The target is an ester cyclase from Pseudomonadota. Its site for this nanobody (VHH) combines largely hydrophobic helical residues, several acidic strand residues and neighbouring loops.

Target sequence: MENITLVKGFYEAFNIPSKPMLDRVLADDWVDIPLASGQGPGRDGMKAALDGFLASFPDFHVKNEDFIANGDKVVVRSTITATQHGVFAGVPATGKALKITAIDIHKICNGRVLETWHVEDWLSALFQIGAMPPKL

Starting nanobody: ELQLVESGGGLVQAGGSLTVSCAASGRTFSIQVMGWSRQAPGKERELVAGINNFGKTKYADTVKGRFTISRDNAKNTLYLQMNSLKPEDTAMYYCAAIVVLSRFSAKFYWGQGTQVTVSG

Predicted starting complex, target first:
């Protein structure tokens, strides 16, 4: 119960958005797994990545569909929606919307999220925006 | 760094078949999506087919039923079997790999392409 409430704060940090909420939710030594190649480690890296992501997808939204809590872990199934209004991964803005499933596994320690393992349905997103990166 | 090298392009007559392949080499990453795009003369690049690391495939409507994407994980090689080829399929075919590192970030890799020319 407390762990689900904590984990909801992670998604609110993106939806509002709120960088200070990341400080309340994530441990100092939090690890995002995998870590994006342009993302610095920890909370500060996520804050910087959030700025960059919202520049490309200013209407980004995460809807939590399911929560499964057991022990020190919370699994979340979510729906991500966004419209591409900026460059993303080398692809110029398409103006197209995406709607994809994501799954996160959060490990909680001392009232904070210590690790987040995640996967997103990028194959569907690729086809929804209909673009590959342009060749130079 | 991940490198992608396409091969198998060439000239083929309408109605014919051709397989193009893409060898991935270099630093090993968990590649989450591989795919094929193409660019015909005077047209924008379009996505043709994609496959994820669970084997789920997707195809552009223009190639459904004619093209089949597959990958050999042991060889890190992606294939596109193209059947019932039409002159409209004439294009430079590019292999792509997507390393998705977070829900908010992807890194795209692509090759230099292989030319497929379908003559009537």
């Amino acid at each position: 119960m407390e762990n689900i409430t904590l984990v909801k704060g992670f998604y609110e940090a993106f939806n509002i958005p709120s960088k200070p909420m990341l400080d309340r939710v994530l441990a100092d030594d939090w690890v995002d797994i995998p870590l994006a190649s342009g993302q610095g480690p920890g909370r500060d890296g996520m804050k910087a990545a959030l700025d960059g992501f919202l520049a490309s997808f200013p209407d980004f939204h995460v809807k939590n569909e399911d929560f499964i809590a057991n022990g020190d872990k919370v699994v979340v199934r979510s729906t991500i929606t966004a419209t591409q209004h900026g460059v993303f991964a080398g692809v110029p803005a398409t103006g197209k919307a995406l709607k994809i499933t994501a799954i996160d596994i959060h490990k909680i320690c001392n009232g904070r999220v210590l690790e987040t393992w995640h996967v997103e349905d990028w194959l569907s997103a690729l086809f929804q925006i209909g673009a590959m990166p342009p060749k130079l | 760094e991940l490198q992608l090298v396409e091969s198998g392009g060439g000239l083929v007559q309408a109605g014919g078949s051709l397989t193009v392949s893409c060898a991935a080499s270099g630093r090993t990453f968990s590649i989450q999506v591989m795919g094929w795009s193409r660019q015909a003369p005077g047209k924008e690049r379009e996505l043709v087919a994609g496959i994820n690391n669970f084997g789920k495939t997707k195809y552009a409507d223009t190639v459904k039923g004619r093209f089949t994407i597959s990958r050999d994980n042991a060889k890190n090689t992606l294939y596109l079997q193209m059947n019932s080829l039409k002159p409209e399929d004439t294009a430079m075919y590019y292999c792509a790999a997507i390393v998705v590192l977070s829900r908010f970030s992807a890194k795209f890799y692509w090759g230099q392409g292989t030319q497929v020319t379908v003559s009537g």

Numbering is sequential along each chain, without an antibody scheme. However plausible, all structures and binding effects here are computed, not measured. Every swap is in the binder, and the starting design is the first lead.

## Candidate 1: Ser102→Glu

Ser102→Glu in CDR3 scores level with the current lead and is not kept. Serine only grazes target Ala36, Gln39 and Trp122, whereas glutamate rests against Gln39 and Ala49. Binder Phe104 loses target Met46, possibly offsetting that gain.

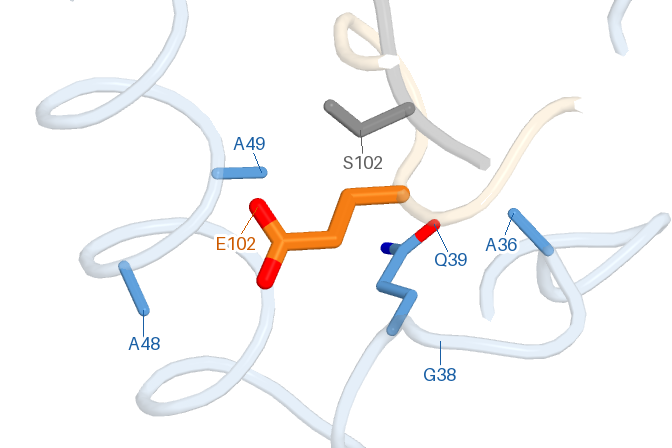
Ser102→Glu near target Gln39 and Ala49, with the old binder overlaid on the new pose (old side chain gray, new orange, target blue). Dashes in these pictures mark polar contacts in a single prediction; only those that persist from model to model count as bonds in the text.

## Candidate 2: Val33→Met

Val33→Met in CDR1 is predicted to be damaging and is dropped. Methionine keeps target Trp122 and Leu123 and adds Leu126, but binder Asn52 and Val100 lose their contacts with Leu123 and Trp122, respectively. The longer side chain may crowd its neighbours.

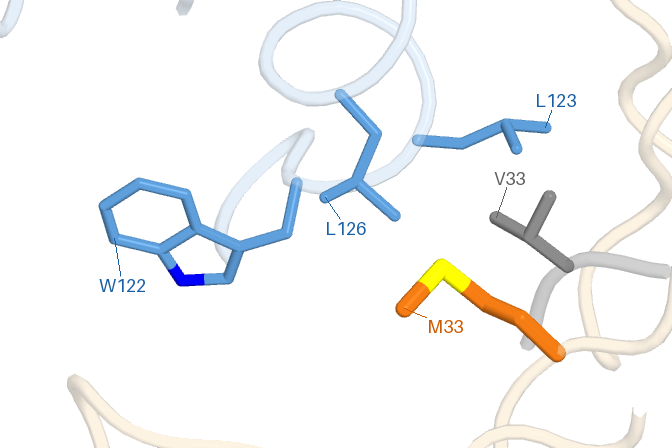
Val33→Met beside target Trp122, Leu123 and Leu126.

## Candidate 3: Arg103→Met

Arg103→Met in CDR3 leaves computed binding about unchanged, and the lead stands. Methionine touches target Phe10 and Glu120 but gives up arginine's His118 contact and salt bridges to Asp104 and Glu120. The contacts do not explain why this costs so little.

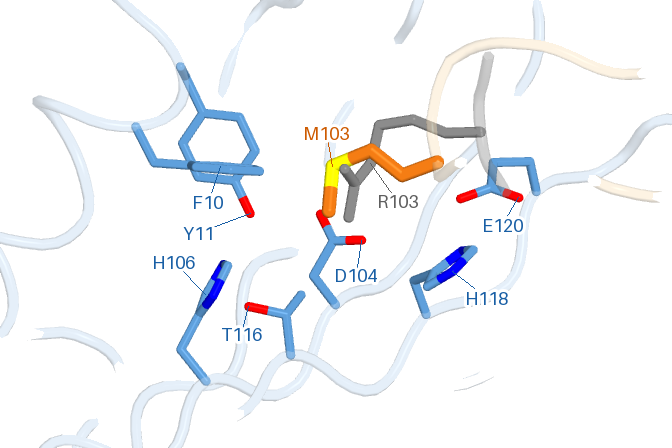
Arg103→Met among target Phe10, Asp104, His118 and Glu120.

## Candidate 4: Asn52→Trp, Leu101→Lys

With Asn52→Trp in CDR2 and Leu101→Lys in CDR3, computed binding goes down sharply, and neither is kept. In the lead, Asn52 meets target Leu123, while Leu101 skims Ala36 and Ser37. The variant cannot be placed reliably, leaving the roles of added bulk and charge unresolved.

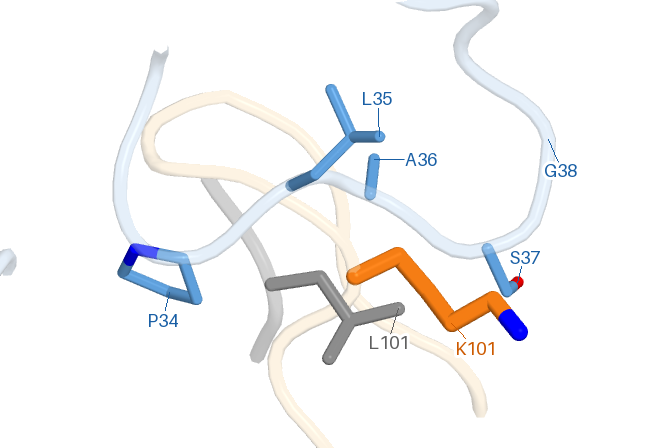
Leu101→Lys overlaid on the earlier pose, near target Ala36 and Ser37.

## Candidate 5: Lys58→Asn, Ser102→Thr

Pairing Lys58→Asn in CDR2 with Ser102→Thr in CDR3 scores below the current lead, which stays. Asn58 retains target Leu123 and Phe127 but loses Ser124, while Thr102 settles against Gln39 and Ala49. Binder Val33 also loses target Trp122. Poorer helix coverage may matter, though neither swap is isolated.

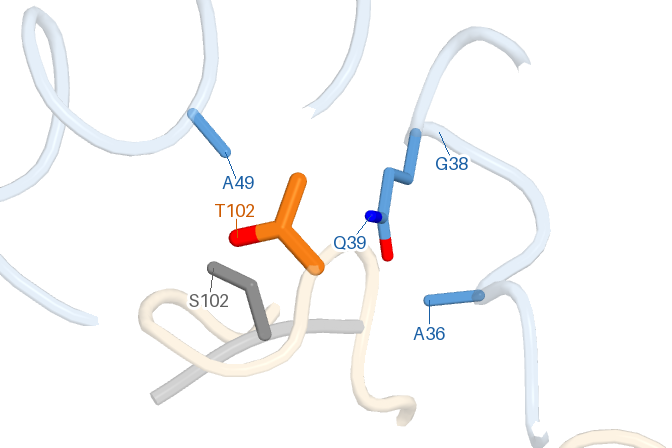
Ser102→Thr near target Gln39 and Ala49, with the old binder overlaid on the new pose.

## Candidate 6: Leu101→Ser

Leu101→Ser is predicted to be tolerated, without gain, and is not adopted. Replacing leucine's glancing contacts, serine hydrogen-bonds to the backbone of target Ala36 and, through its own backbone, to His118. A large hydrophobic side chain seems unnecessary here.

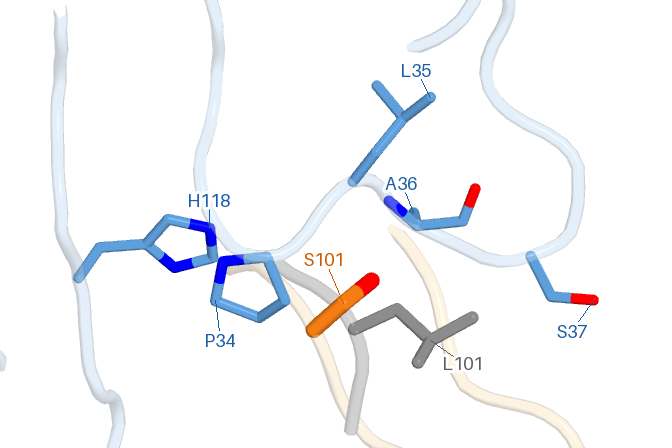
Leu101→Ser with target Ala36 and His118.

## Candidate 7: Val100→Leu

Val100→Leu in CDR3 scores above the current lead and replaces it. Leucine preserves the contact with target Trp122 and adds a backbone hydrogen bond to Ser37, while binder Arg103 gains one to target Gln39. CDR3 may sit better along this target loop, despite contacts lost at target Met46 and Pro133.

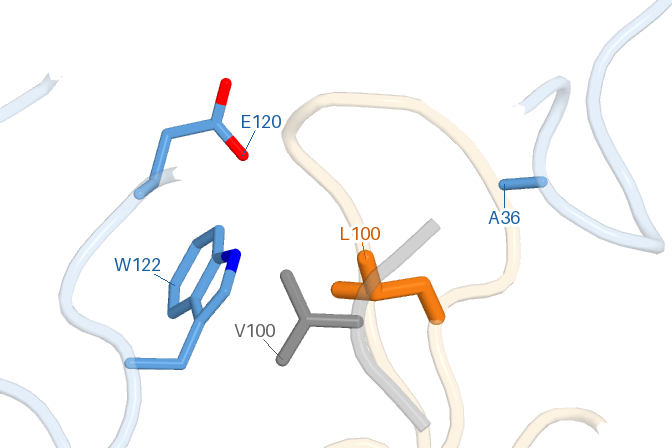
Val100→Leu with target Ala36, Glu120 and Trp122.

## Candidate 8: Val33→Ala, Leu101→Gly

Together, Val33→Ala and Leu101→Gly are predicted to be damaging and are discarded. Ala33 loses target Trp122 and scarcely reaches Leu123. Of the lead's backbone hydrogen bonds from position 101 to target Gly38 and Gln39, glycine keeps only the first. Reduced packing, greater loop flexibility or both could be responsible.

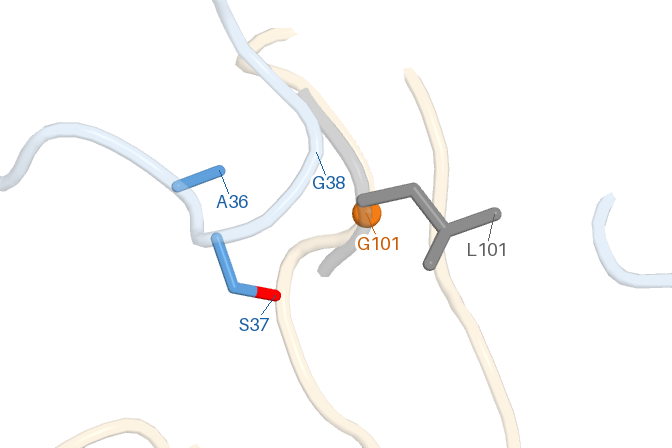
Leu101→Gly beside target Ala36, Ser37 and Gly38.

## Candidate 9: Ala106→Leu

With Ala106→Leu in CDR3, computed binding goes up substantially, giving a new lead. Alanine only brushes target Phe88 and Ala89, whereas leucine nestles against Phe88, Trp122 and Leu126. It probably fills a hydrophobic space that alanine leaves open. Binder Gln32 also gains contact with target Trp122.

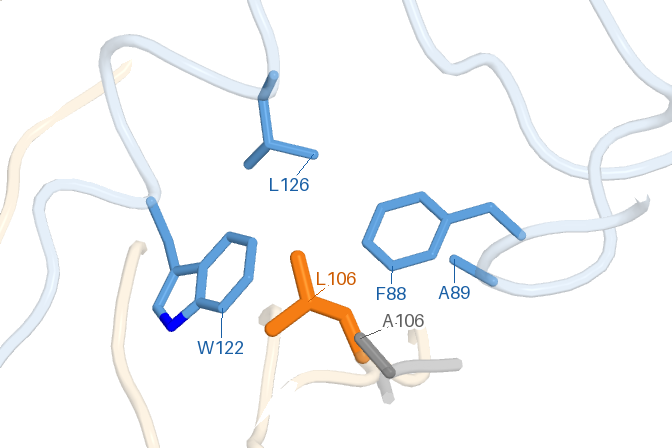
Ala106→Leu among target Phe88, Trp122 and Leu126.

## Candidate 10: Arg103→Lys

Arg103→Lys scores far below the current lead, so arginine stays. Lysine retains salt bridges to target Asp104 and Glu120 but loses the one to Asp32, along with hydrogen bonds to His118 and Gln39. Arginine's broad guanidinium group may organize a network that lysine cannot. Since methionine is tolerated in the starting design, this preference may depend on the surrounding loop, or reflect a cost of burying lysine's charge.

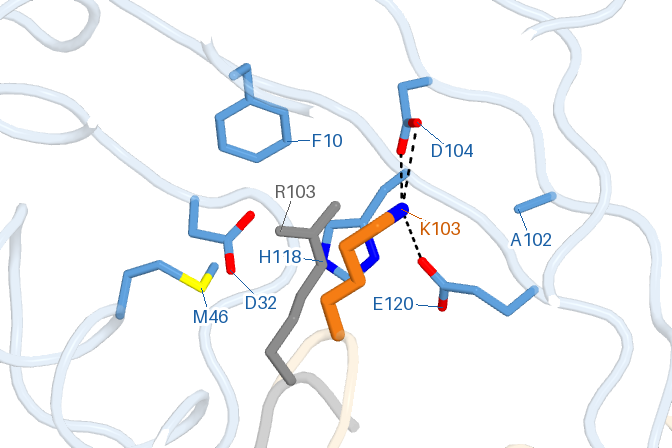
Arg103→Lys with target Asp32, Asp104, His118 and Glu120.

## Candidate 11: Tyr59→Val, Ile98→Leu

Combining Tyr59→Val in CDR2 with Ile98→Leu in CDR3 is predicted to be advantageous, and both are carried forward. Position 59 remains marginal to target Phe127, while position 98 trades Leu126 for faint contacts with Ala89 and Trp122. Binder Phe104 gains target Ile80, but other contacts disappear. These changes neither clearly explain the gain nor single out either swap.

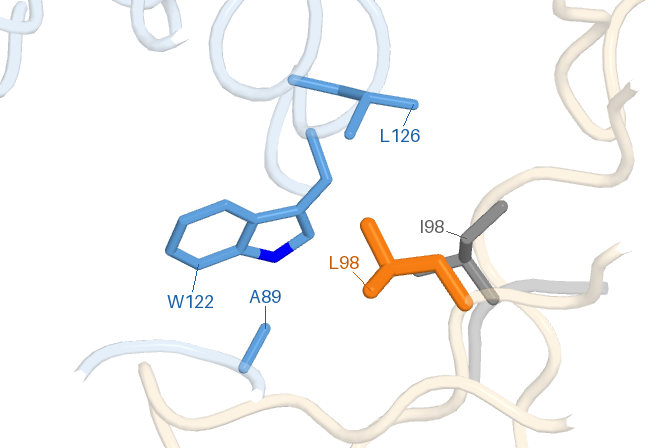
Ile98→Leu near target Ala89, Trp122 and Leu126.

## Candidate 12: Leu101→Asn

Leu101→Asn scores on a par with the current lead, which is retained. Both residues hydrogen-bond backbone to backbone with target Gly38 and Gln39, suggesting that this position works mainly through its main chain.

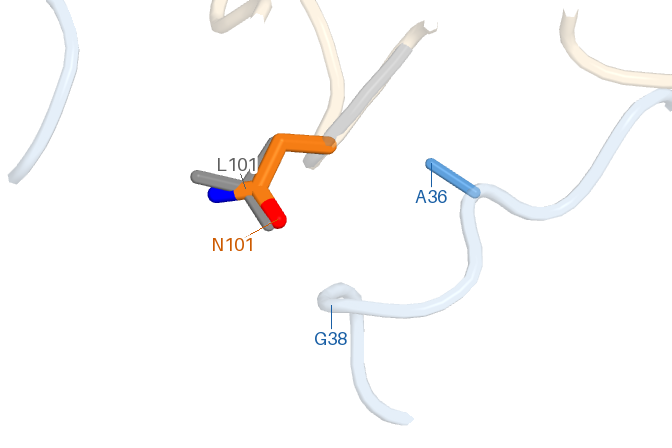
Leu101→Asn beside target Ala36 and Gly38.

## Candidate 13: Phe104→Tyr

After Phe104→Tyr in CDR3, computed binding holds steady, and phenylalanine stays. Either ring contacts target Phe14, Phe53, Phe60, Ile80, Glu120 and Trp122. This largely aromatic pocket apparently accommodates the hydroxyl without rewarding it.

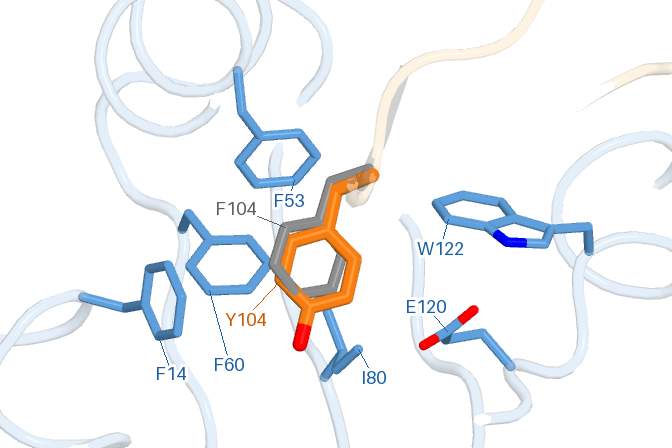
Phe104→Tyr among target Phe14, Phe53, Phe60 and Trp122.

## Candidate 14: Asn52→Lys, Leu106→Ile

Asn52→Lys with Leu106→Ile is predicted to be severely damaging and is set aside. In the lead, Asn52 contacts target Leu123, and Leu106 contacts Phe88 and Trp122. Charge beside a hydrophobic residue or altered branching could interfere, but no dependable pose emerges to distinguish them.

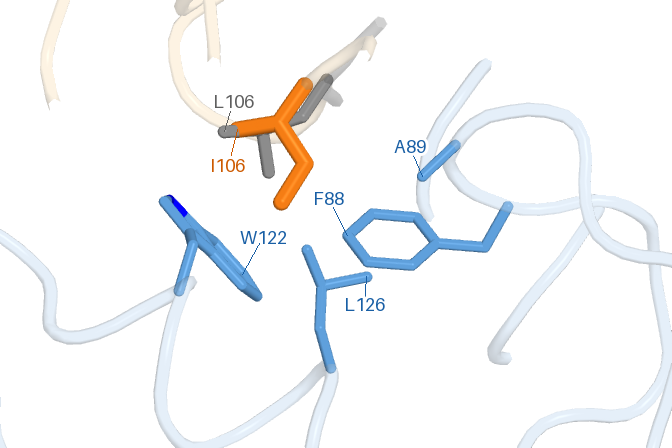
Leu106→Ile overlaid on the earlier pose, near target Phe88 and Trp122.

## Candidate 15: Gly50→Met, Val59→Phe

The CDR2 pair Gly50→Met and Val59→Phe scores far below the current lead and is rejected. Both original residues lightly touch target Phe127. Met50 now presses against it, while Phe59 has no stable target contact. The pose shifts, and binder Gln32 and Val33 lose target Trp122, suggesting that added bulk displaces the nanobody.

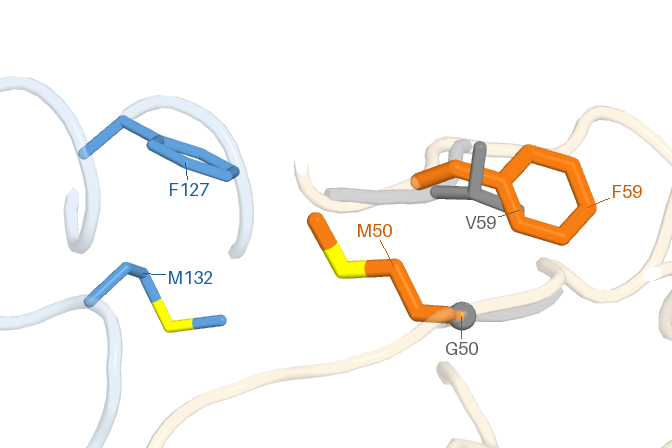
Gly50→Met and Val59→Phe near target Phe127 and Met132, with the old binder overlaid on the new pose.

## Final design and target preferences

Candidate 11 is the overall best and scores far above the start, with a confidently predicted interface. It carries Tyr59→Val, Ile98→Leu, Val100→Leu and Ala106→Leu.

Final sequence: ELQLVESGGGLVQAGGSLTVSCAASGRTFSIQVMGWSRQAPGKERELVAGINNFGKTKVADTVKGRFTISRDNAKNTLYLQMNSLKPEDTAMYYCAALVLLSRFSLKFYWGQGTQVTVSG

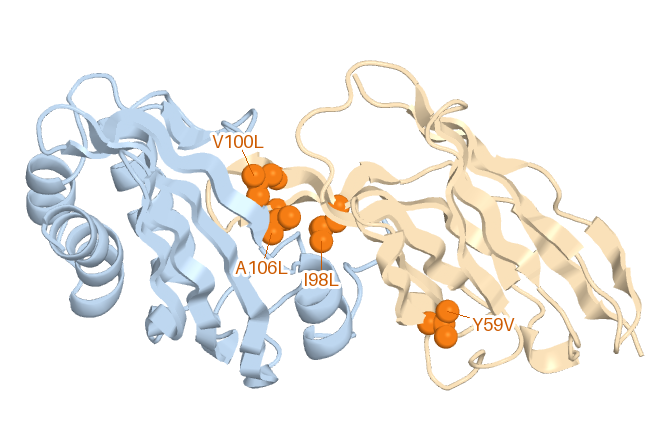
The final complex, with the target pale blue, the binder pale orange and side chains that differ from the start as orange spheres.

The predictions favor an interface led by CDR3: leucine at binder position 106 against target Phe88 and Trp122, leucine at 100 beside target Ala36, and phenylalanine or tyrosine at 104 in the aromatic pocket. At 103, facing the acidic strand residues, they strongly prefer arginine to lysine. Position 101 accepts leucine, serine or asparagine. Binder Val33, Leu47, Asn52 and Lys58 cover the target helix from Trp122 to Phe127.

The predictions disfavor methionine at 33 and lysine at 103. Replacing Asn52 or Lys58, shrinking Val33, placing glycine or lysine at 101 or isoleucine at 106, and enlarging positions 50 and 59 also warrant caution, although that evidence comes only from paired swaps.